Nanobody design against the quinol monooxygenase YgiN

This site on the bacterial quinol monooxygenase YgiN asks a binder to cover nonpolar surface without stranding the charges around it. Leucine, valine, alanine and methionine lie exposed along a helical stretch, next to a strand bearing isoleucine and leucine, while glutamate, aspartate and lysine side chains border them. Burying the first group is generally favorable, whereas burying the second without a partner is costly. All structures here are modeled, so every effect on binding should be read as a prediction.

Target sequence: MVKLAILAKLEAKPGKENELAELLINALPLVQQELGTVSWYALKLGPTTFGIFDTFESEESRQTHLSGKLVAALMSAADDLFEPEPSIELAEIIAFK

Starting nanobody: QVQLQESGGGLVQAGGSLRLSCAVSGSNLFIPIMGWYRQAPGKQREFVASILRDGDTNYRDSVKGRFTISRDNAKNTVYLQMNSLKPEDTAVYYCNALIEDLDGGEPAIFYWGQGTQVTVSS

Modelled complex:
């Protein structure tokens, strides 16, 4: 039963929209290795705006995700692909299906 | 209040070595990833290396085999051992970390240090 989430938003640098989308698509195998990440969605929210929404059953599982290979890949790509200061919101899930 | 403090920069001749350190101050922190970036005059800031809490590392190709990142989780400190330095490594080096303050209920955010100058002379 999922209880916790992360909602992140990434703003692509001009002309890097497709590369950022590809990074997120290609990140799926990295996240699939994370048993505690119950759901993971890479989102296109607008022409230059992307999101990541993911869900967890515990704080430990969420912390493991934040310490995972996806976050390392984003850190290494940040200066090239998206604007600084991505928003990363830690959330409690109050309803789900 | 979370602060990042870099040290260890300086002037060194090509082929030399430097060790950078960055200490994170604050209590009750979760720090999933730490790393180093650099910026040379007139250039875009670029990634150098990162290290996950479990010790897994990632490096920019141009520094692989010359630079080693490590971290001491008990001290909340990240290090960058820089060997075989080249003039092209001349830059301001910035410490960076994703940090969640477990007391505050605040979002996890990236913090940056003030930077430390590394100058490699030929």
């Amino acid at each position: 039963m999922v209880k916790l989430a992360i909602l992140a938003k990434l703003e692509a640098k001009p002309g890097k929209e497709n590369e950022l989308a590809e990074l997120l698509i290609n990140a799926l195998p990295l996240v699939q290795q994370e048993l505690g990440t119950v759901s993971w969605y890479a989102l296109k929210l607008g022409p230059t705006t992307f999101g990541i929404f993911d869900t967890f059953e515990s704080e430990e599982s969420r912390q493991t995700h934040l310490s995972g290979k996806l976050v390392a890949a984003l850190m290494s790509a940040a200066d090239d692909l998206f604007e600084p200061e991505p928003s990363i919101e830690l959330a409690e899930i109050i309803a789900f299906k | 209040q979370v602060q990042l403090q870099e040290s260890g920069g300086g002037l060194v001749q090509a082929g030399g070595s430097l060790r950078l350190s960055c200490a994170v101050s604050g209590s009750n922190l979760f720090i999933p990833i730490m790393g180093w970036y650099r910026q040379a005059p007139g250039k875009q800031r670029e990634f150098v290396a990162s290290i996950l809490r479990d010790g897994d590392t990632n490096y920019r190709d141009s520094v692989k085999g010359r630079f080693t990142i490590s971290r001491d989780n008990a001290k909340n400190t990240v290090y960058l051992q820089m060997n075989s330095l080249k003039p092209e490594d001349t830059a301001v080096y910035y410490c960076n970390a994703l940090i969640e303050d477990l007391d505050g209920g605040e979002p996890a955010i990236f913090y940056w240090g003030q930077g430390t100058q590394v100058t490699v002379s030929s």

Residues are numbered sequentially along each chain, not by an antibody numbering scheme. At the start, the binder's CDR1 and CDR2 lie against the target's helical surface and CDR3 reaches toward the strand. Binder R45 forms a salt bridge with target D79, and binder D56 forms another with target K69. Substitutions are always in the binder. Each variant is made from, and compared with, the baseline, meaning the best design up to that point.

Variant 1. F30->R is predicted to destabilize the complex greatly. In the baseline, this CDR1 phenylalanine rests against target Q63 and L66, while the variant has no reliable placement on the target. Arginine trades a flat nonpolar ring for a flexible, charged chain, which is probably a poor cover for the leucine. The starting design remains the baseline.

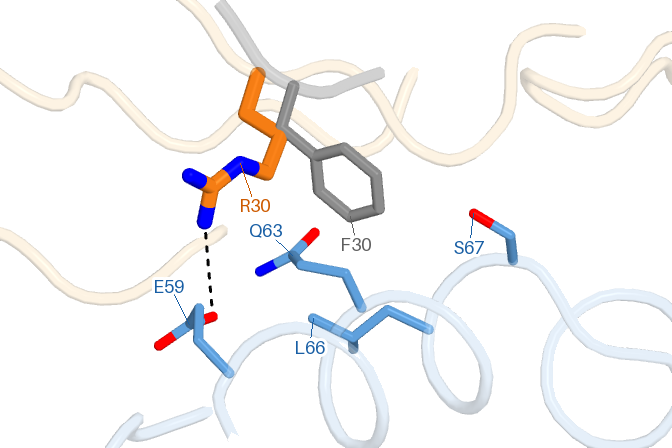
F30->R near target E59, Q63, L66 and S67, with the old side chain in gray, the new one in orange and target residues in blue. Only one of the repeated predictions is pictured each time, with dashes for its possible hydrogen bonds; the text follows the consensus of the predictions, so the two can differ.

Variant 2. F30->W/A108->G is expected to reduce affinity sharply. Binder A108, in CDR3, only grazes target I88 and L90 beforehand, and no dependable binding geometry emerges afterward. Tryptophan may be too large for the spot F30 occupies, or glycine may loosen CDR3, but the two effects cannot be separated. Neither is kept.

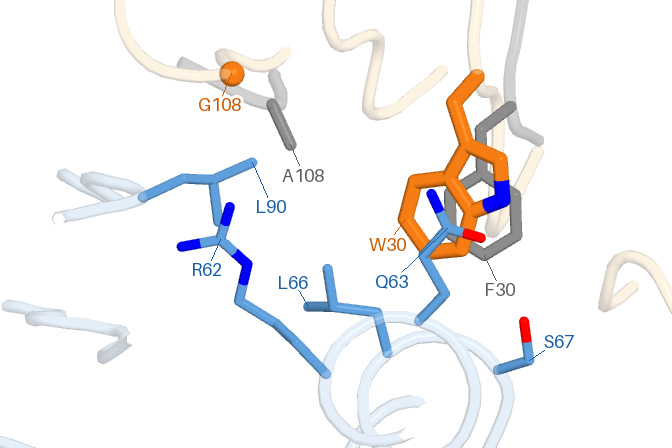
F30->W/A108->G with target R62, Q63, L66, S67 and L90.

Variant 3. L98->A is predicted to bind far worse. The CDR3 leucine lies against I88 on the target strand, and with alanine the complex can no longer be modeled with confidence. Because this substitution stands alone, the loss belongs to position 98. A methyl group is likely too short to reach the isoleucine and may leave a gap beneath the loop.

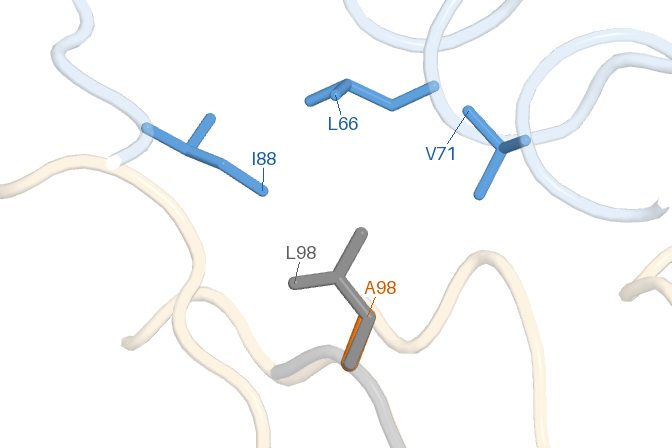
L98->A, overlaid on the baseline pose, with target L66, V71 and I88.

Variant 4. With L52->Y/L98->S, a large drop in affinity is expected. Binder L52, in CDR2, normally sits against target S67, G68 and A72, small residues that allow a close approach. The variant's position on the target is uncertain. Tyrosine could crowd that surface, but serine also removes the leucine whose loss was enough in variant 3, so little is learned about position 52.

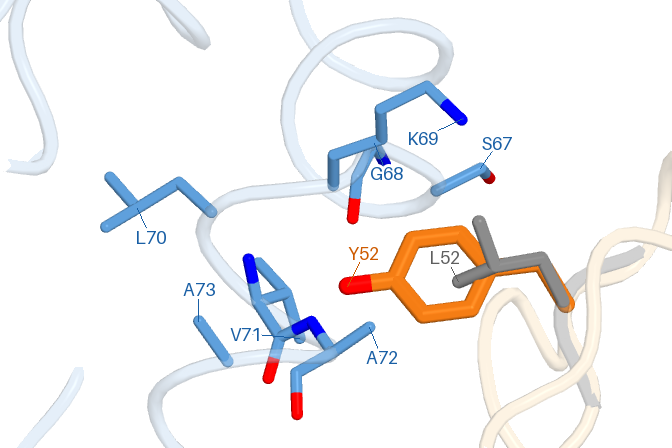
L52->Y, overlaid on the baseline pose, with target S67, G68, K69, V71 and A72.

Variant 5. P32->F/P107->M is predicted to destabilize the complex severely. Binder P32 fits against target L66 and S67, whereas binder P107 makes only glancing contact with target I88 and E89. No trustworthy new contacts can be read. Each substitution removes a backbone constraint and adds bulk, and either could be responsible.

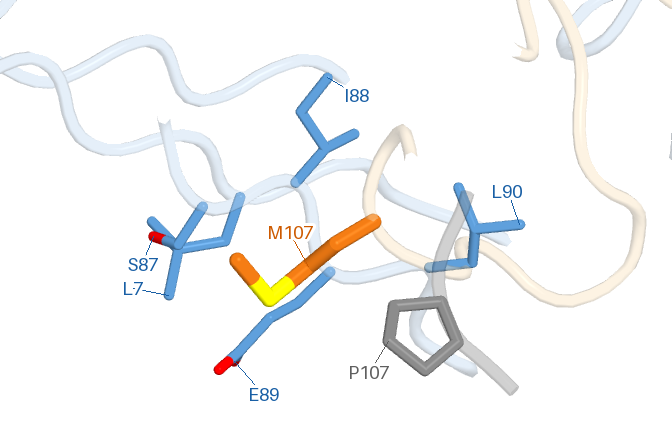
P107->M, overlaid on the baseline pose, with target S87, I88, E89 and L90.

Variant 6. F30->L/I33->V is predicted to bind much worse. In the baseline, binder I33 covers a nonpolar patch made of target V71, A72 and M75. Both replacements stay hydrophobic but are smaller, and the nanobody no longer settles into a credible pose. This suggests that CDR1 needs shape and volume as well as nonpolar character, at one or both positions.

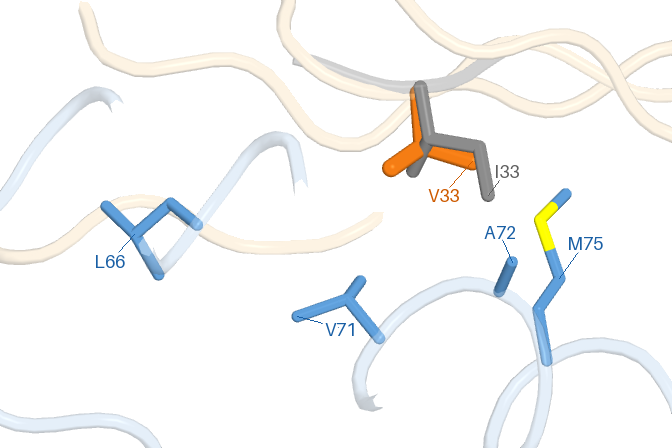
I33->V, overlaid on the baseline pose, with target L66, V71, A72 and M75.

Variant 7. G35->F/L52->E is expected to reduce affinity by a wide margin. Binder G35 just brushes target M75, and the variant yields no convincing complex. A phenyl ring may not fit where there was no side chain, and glutamate would bring a charge onto the uncharged surface that binder L52 covers. The starting design is still the baseline.

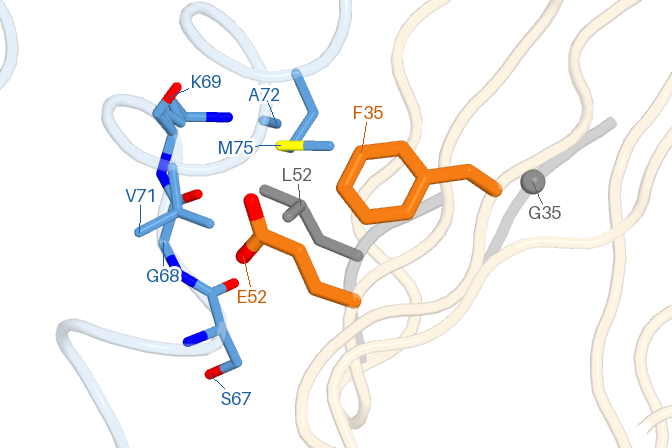
G35->F/L52->E with target S67, G68, K69, V71, A72 and M75.

Variant 8. E100->V/G105->L is predicted to stabilize the complex. Binder E100 lies against target L90 but also puts its negative charge close to target E59. Valine removes that pairing and lightly touches target L66 and L90. Elsewhere in CDR3, A108 now settles against target I88 and F110 against target M75. Position 105 has no persistent target contact as either glycine or leucine, so relief of charge repulsion is the likelier explanation, though it is not tested alone. Both substitutions enter the baseline.

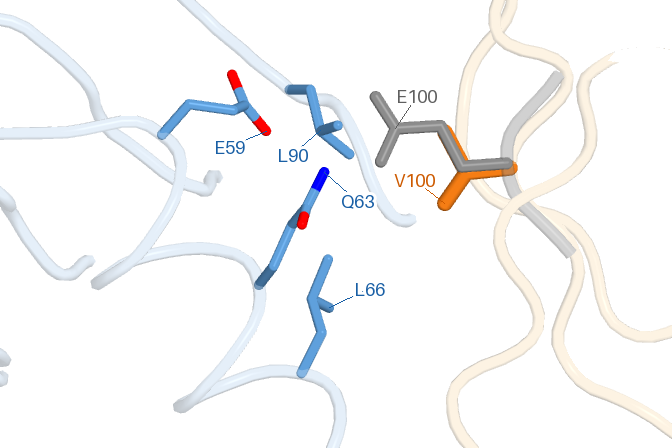
E100->V with target E59, Q63, L66 and L90.

Variant 9. F30->H/I33->K is predicted to bind far worse than this new baseline. The original CDR1 residues cover target L66 and the patch around V71 and M75, and without them the binding mode is unresolved. Histidine is smaller and more polar than phenylalanine, and lysine would carry a charge onto nonpolar surface. Either is a plausible cause.

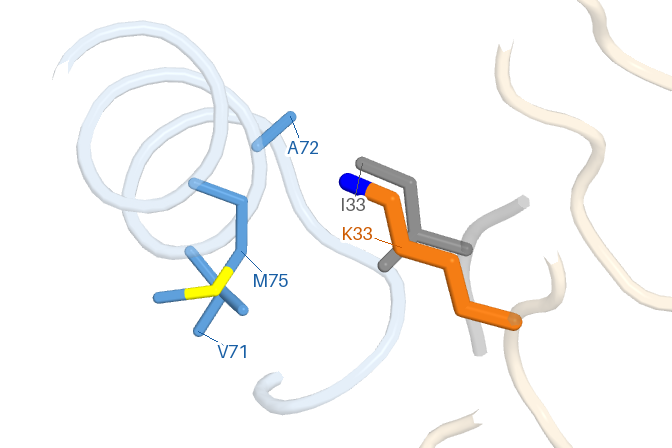
I33->K with target V71, A72 and M75.

Variant 10. A steep loss of affinity is expected for L52->W/L98->P. In this baseline, binder L98 lightly touches target L66, V71 and I88, and binder L52 still lies over target G68 and its neighbors. The variant cannot be placed reliably. Proline shortens the side chain at 98 and may distort the base of CDR3, while tryptophan may be too bulky at 52.

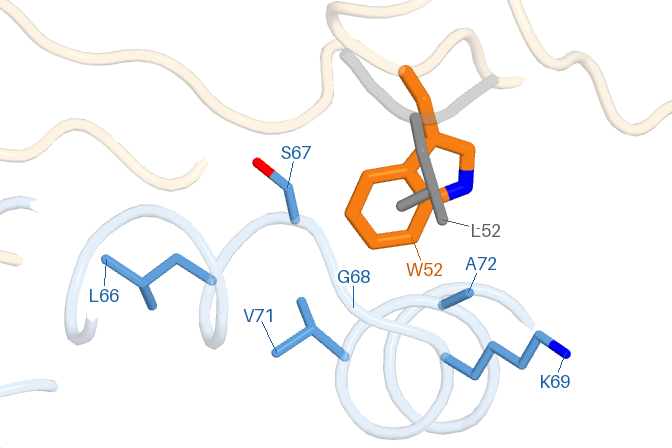
L52->W with target L66, S67, G68, K69, V71 and A72.

Variant 11. I33->W/R53->L is expected to enhance affinity. Binder W33 keeps the isoleucine's contacts with target V71 and M75 but not with A72. Position 53 only skims target S67, before and after. The binder's F47 backbone gains a hydrogen bond to target D79 and its V100 sits more firmly on target L90. Meanwhile binder Y37 loses its packing against target M75 and D79, and binder R45 against D79. The broad indole may suit the nonpolar patch, or removing the arginine may help, and the contacts do not decide between them. Both are carried forward.

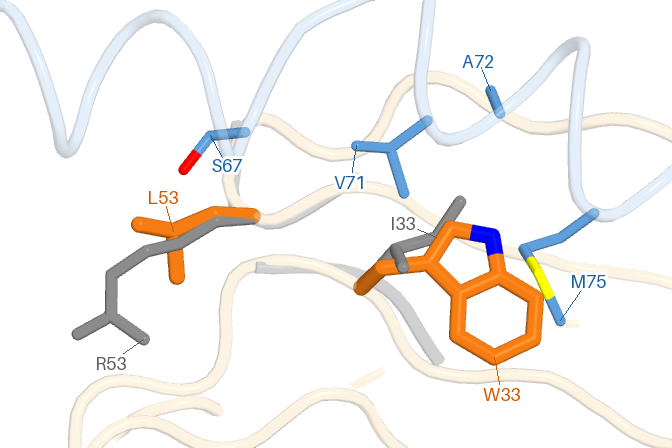
I33->W/R53->L with target S67, V71, A72 and M75.

Variant 12. P32->E/L102->I is predicted to destabilize the complex heavily. Binder L102 has only a marginal contact with target Q63, whereas binder P32 is seated against target L66 and S67. No well-defined pose remains. Replacing a rigid nonpolar ring with a flexible acid is the more drastic change and the likelier culprit, although the isoleucine is not cleared.

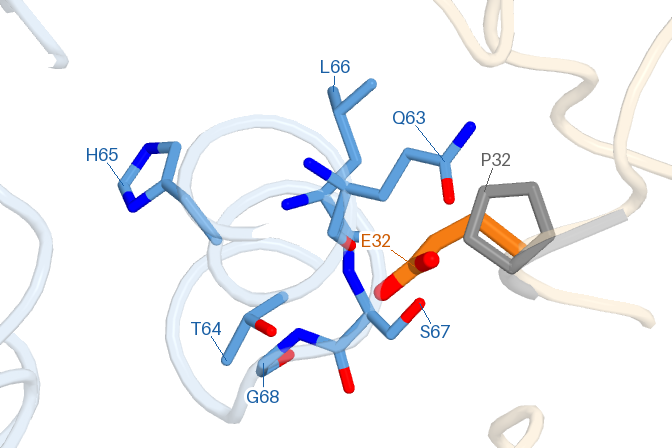
P32->E, overlaid on the baseline pose, with target Q63, T64, L66, S67 and G68.

Variant 13. L52->F/F110->Y is predicted to bind much worse. By now binder F110 nestles among target M75, E85, P86 and I88, where the helical surface meets the loop and strand. The variant's interface is too uncertain to interpret. An added hydroxyl could be awkward to bury there, but every variant with an aromatic residue at 52 has also fared badly, so the tyrosine cannot be singled out.

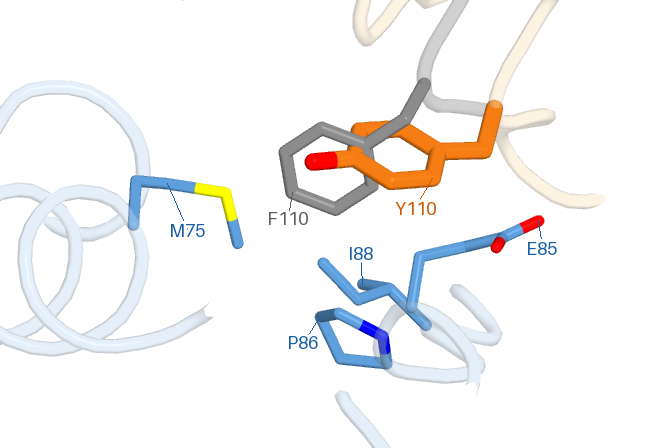
F110->Y with target M75, E85, P86 and I88.

Variant 14. W33->I/N58->T is expected to leave affinity about the same. The restored isoleucine again covers target A72 as well as V71 and M75, and binder position 58 stays in faint contact with target A72 and S76. Binder Y37 regains its packing against target M75 and D79, and binder N96 meets M75. In exchange, the binder loses the hydrogen bond from F47 to target D79, along with the packing of L98 against target I88 and of F110 against target E85. Position 33 appears to accept either large hydrophobe, which cautions against crediting tryptophan alone for variant 11. The baseline keeps W33 and N58.

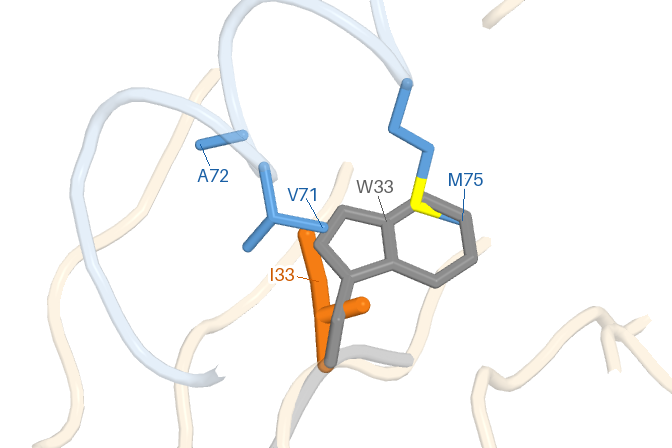
W33->I with target V71, A72 and M75.

Variant 15. P32->E/E106->F is expected to reduce affinity drastically. Binder E106 is only loosely in touch with target L90 in the baseline, and the variant has no secure placement. The same acid at 32 now accompanies a large loss with a different partner substitution. That strengthens the inference that the proline matters beside target L66 and S67, and leaves the effect of F106 unknown.

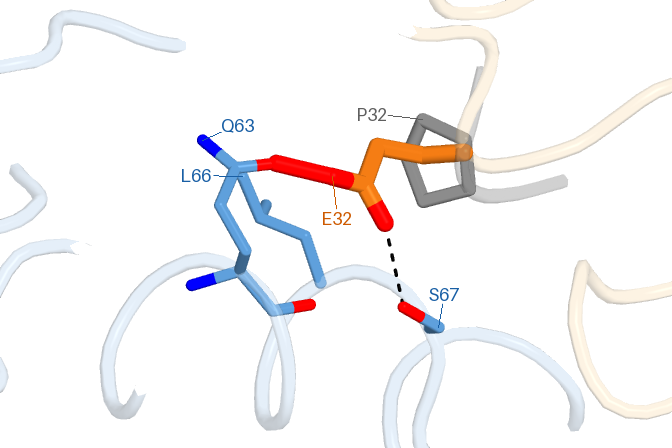
P32->E with target Q63, L66 and S67.

Variant 16. A108->N is predicted to bind worse. In the baseline, binder A108 lies against target I88 and shares a backbone-to-backbone hydrogen bond with it. Asparagine loses that bond and merely grazes target I88 and E89. The effect spreads, with binder W33 leaving target V71 and binder L52 leaving target S67 and G68. New contacts do not compensate: binder Y37 meets target A78, binder Q44 hydrogen-bonds to target K13, and the backbones of binder P107 and target L90 pair. A larger side chain seems to disturb the close fit to the strand and shift the whole nanobody, so alanine stays.

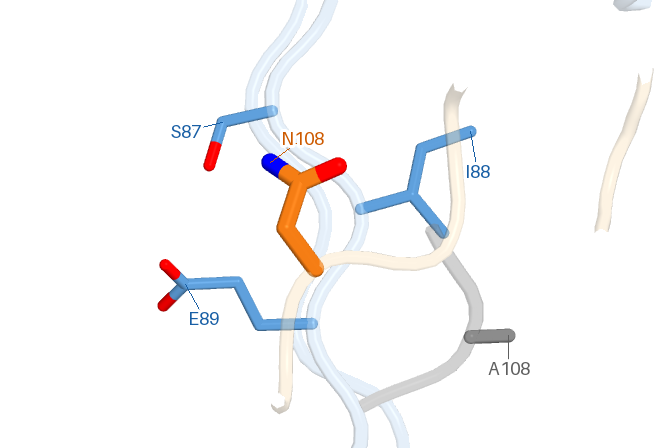
A108->N, with the earlier binder overlaid on the new pose, beside target S87, I88 and E89.

Variant 17. For F30->Y/P32->R, the prediction is a greatly destabilized complex. Both original residues bear on target L66, with Q63 and S67 to either side, and no replacement contacts can be assigned with confidence. Tyrosine adds only a hydroxyl, but arginine brings length and charge to a compact proline site. Since every earlier change at either position accompanies a large loss, both remain suspect.

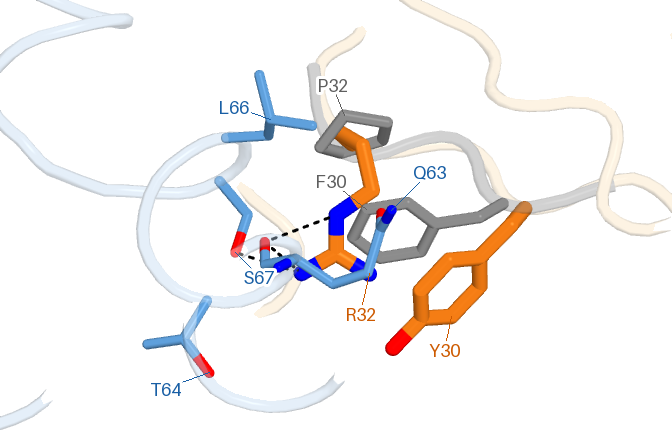
F30->Y/P32->R with target Q63, T64, L66 and S67.

Variant 18. L53->Q/A108->F is expected to reduce affinity. Binder position 53 still only skims target S67. Binder F108 lies against target E89, giving up alanine's packing and backbone bond with I88. Binder W33 again loses target V71, and binder L52 loses target S67 and G68. Gains by binder Y37 at target D79, N58 at target S76 (a hydrogen bond) and L98 at target M75 do not offset this. The resemblance to variant 16 points to size at 108, whether polar or not, although Q53 may contribute. The baseline is unchanged.

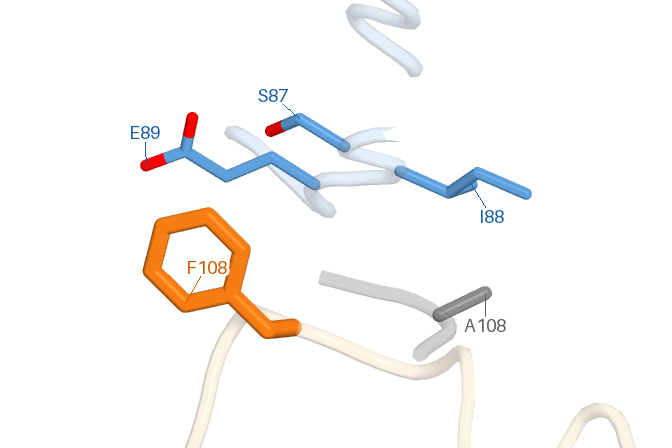
A108->F, with the earlier binder overlaid on the new pose, beside target S87, I88 and E89.

Variant 19. P107->A is predicted to stabilize the complex. The proline just touches target I88, and alanine makes similarly light contact with I88, E89 and L90. The notable gain is next door, where binder E106 forms a backbone-to-backbone hydrogen bond with target L90. Removing the ring without adding bulk probably lets CDR3 lie along the strand and extend the pairing made by binder A108. Methionine also removes the ring in variant 5, but is larger and comes with P32->F. The alanine is kept.

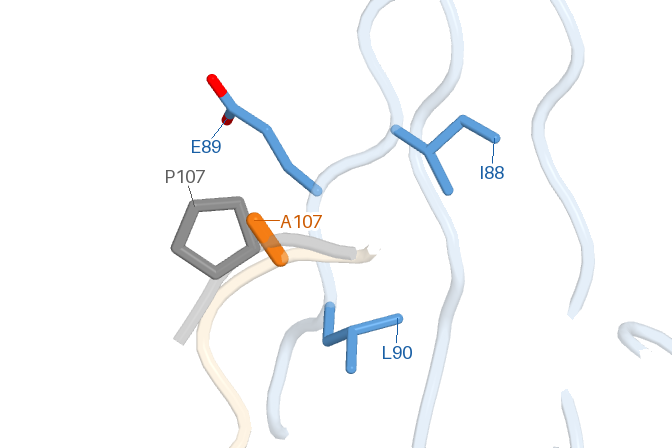
P107->A with target I88, E89 and L90.

The best design overall is variant 19, which carries I33->W/R53->L/E100->V/G105->L/P107->A. Its interface is modeled with confidence, and it is predicted to bind far better than the starting nanobody.

Final sequence: QVQLQESGGGLVQAGGSLRLSCAVSGSNLFIPWMGWYRQAPGKQREFVASILLDGDTNYRDSVKGRFTISRDNAKNTVYLQMNSLKPEDTAVYYCNALIVDLDGLEAAIFYWGQGTQVTVSS

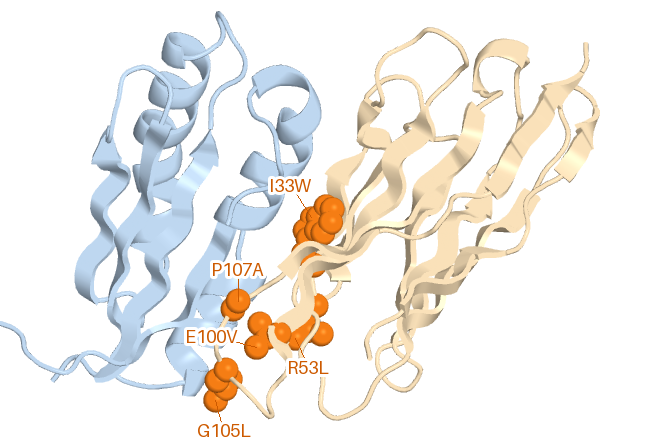
The final complex, with the target in pale blue, the binder in pale orange and the side chains that differ from the start as orange spheres.

On the helical surface, the predictions favor closely fitted nonpolar side chains. These are binder F30 and P32 over target L66, tryptophan or isoleucine at 33 over target V71 and M75, and leucine at 52 against target S67, G68 and A72. Along the strand, they favor a full leucine at binder 98 to reach target I88, an uncharged residue such as valine at 100, and alanines at 107 and 108, so that the CDR3 backbone can hydrogen-bond to target I88 and L90. Binder F110 bridges the two regions.

Polar contacts complete the modeled interface. Binder R45 and D56 pair with target D79 and K69, binder Y37 hydrogen-bonds to the backbone of target M75, and binder W112 to target E85. None of these binder residues is varied, so their individual worth is unknown.

The predictions argue most directly against arginine at binder 30, shortening 98 and enlarging 108. Less certainly, because the substitutions come in pairs, they also disfavor an acid at 100 near target E59, replacing the proline at 32, a charge at 33, and aromatic or acidic residues at 52.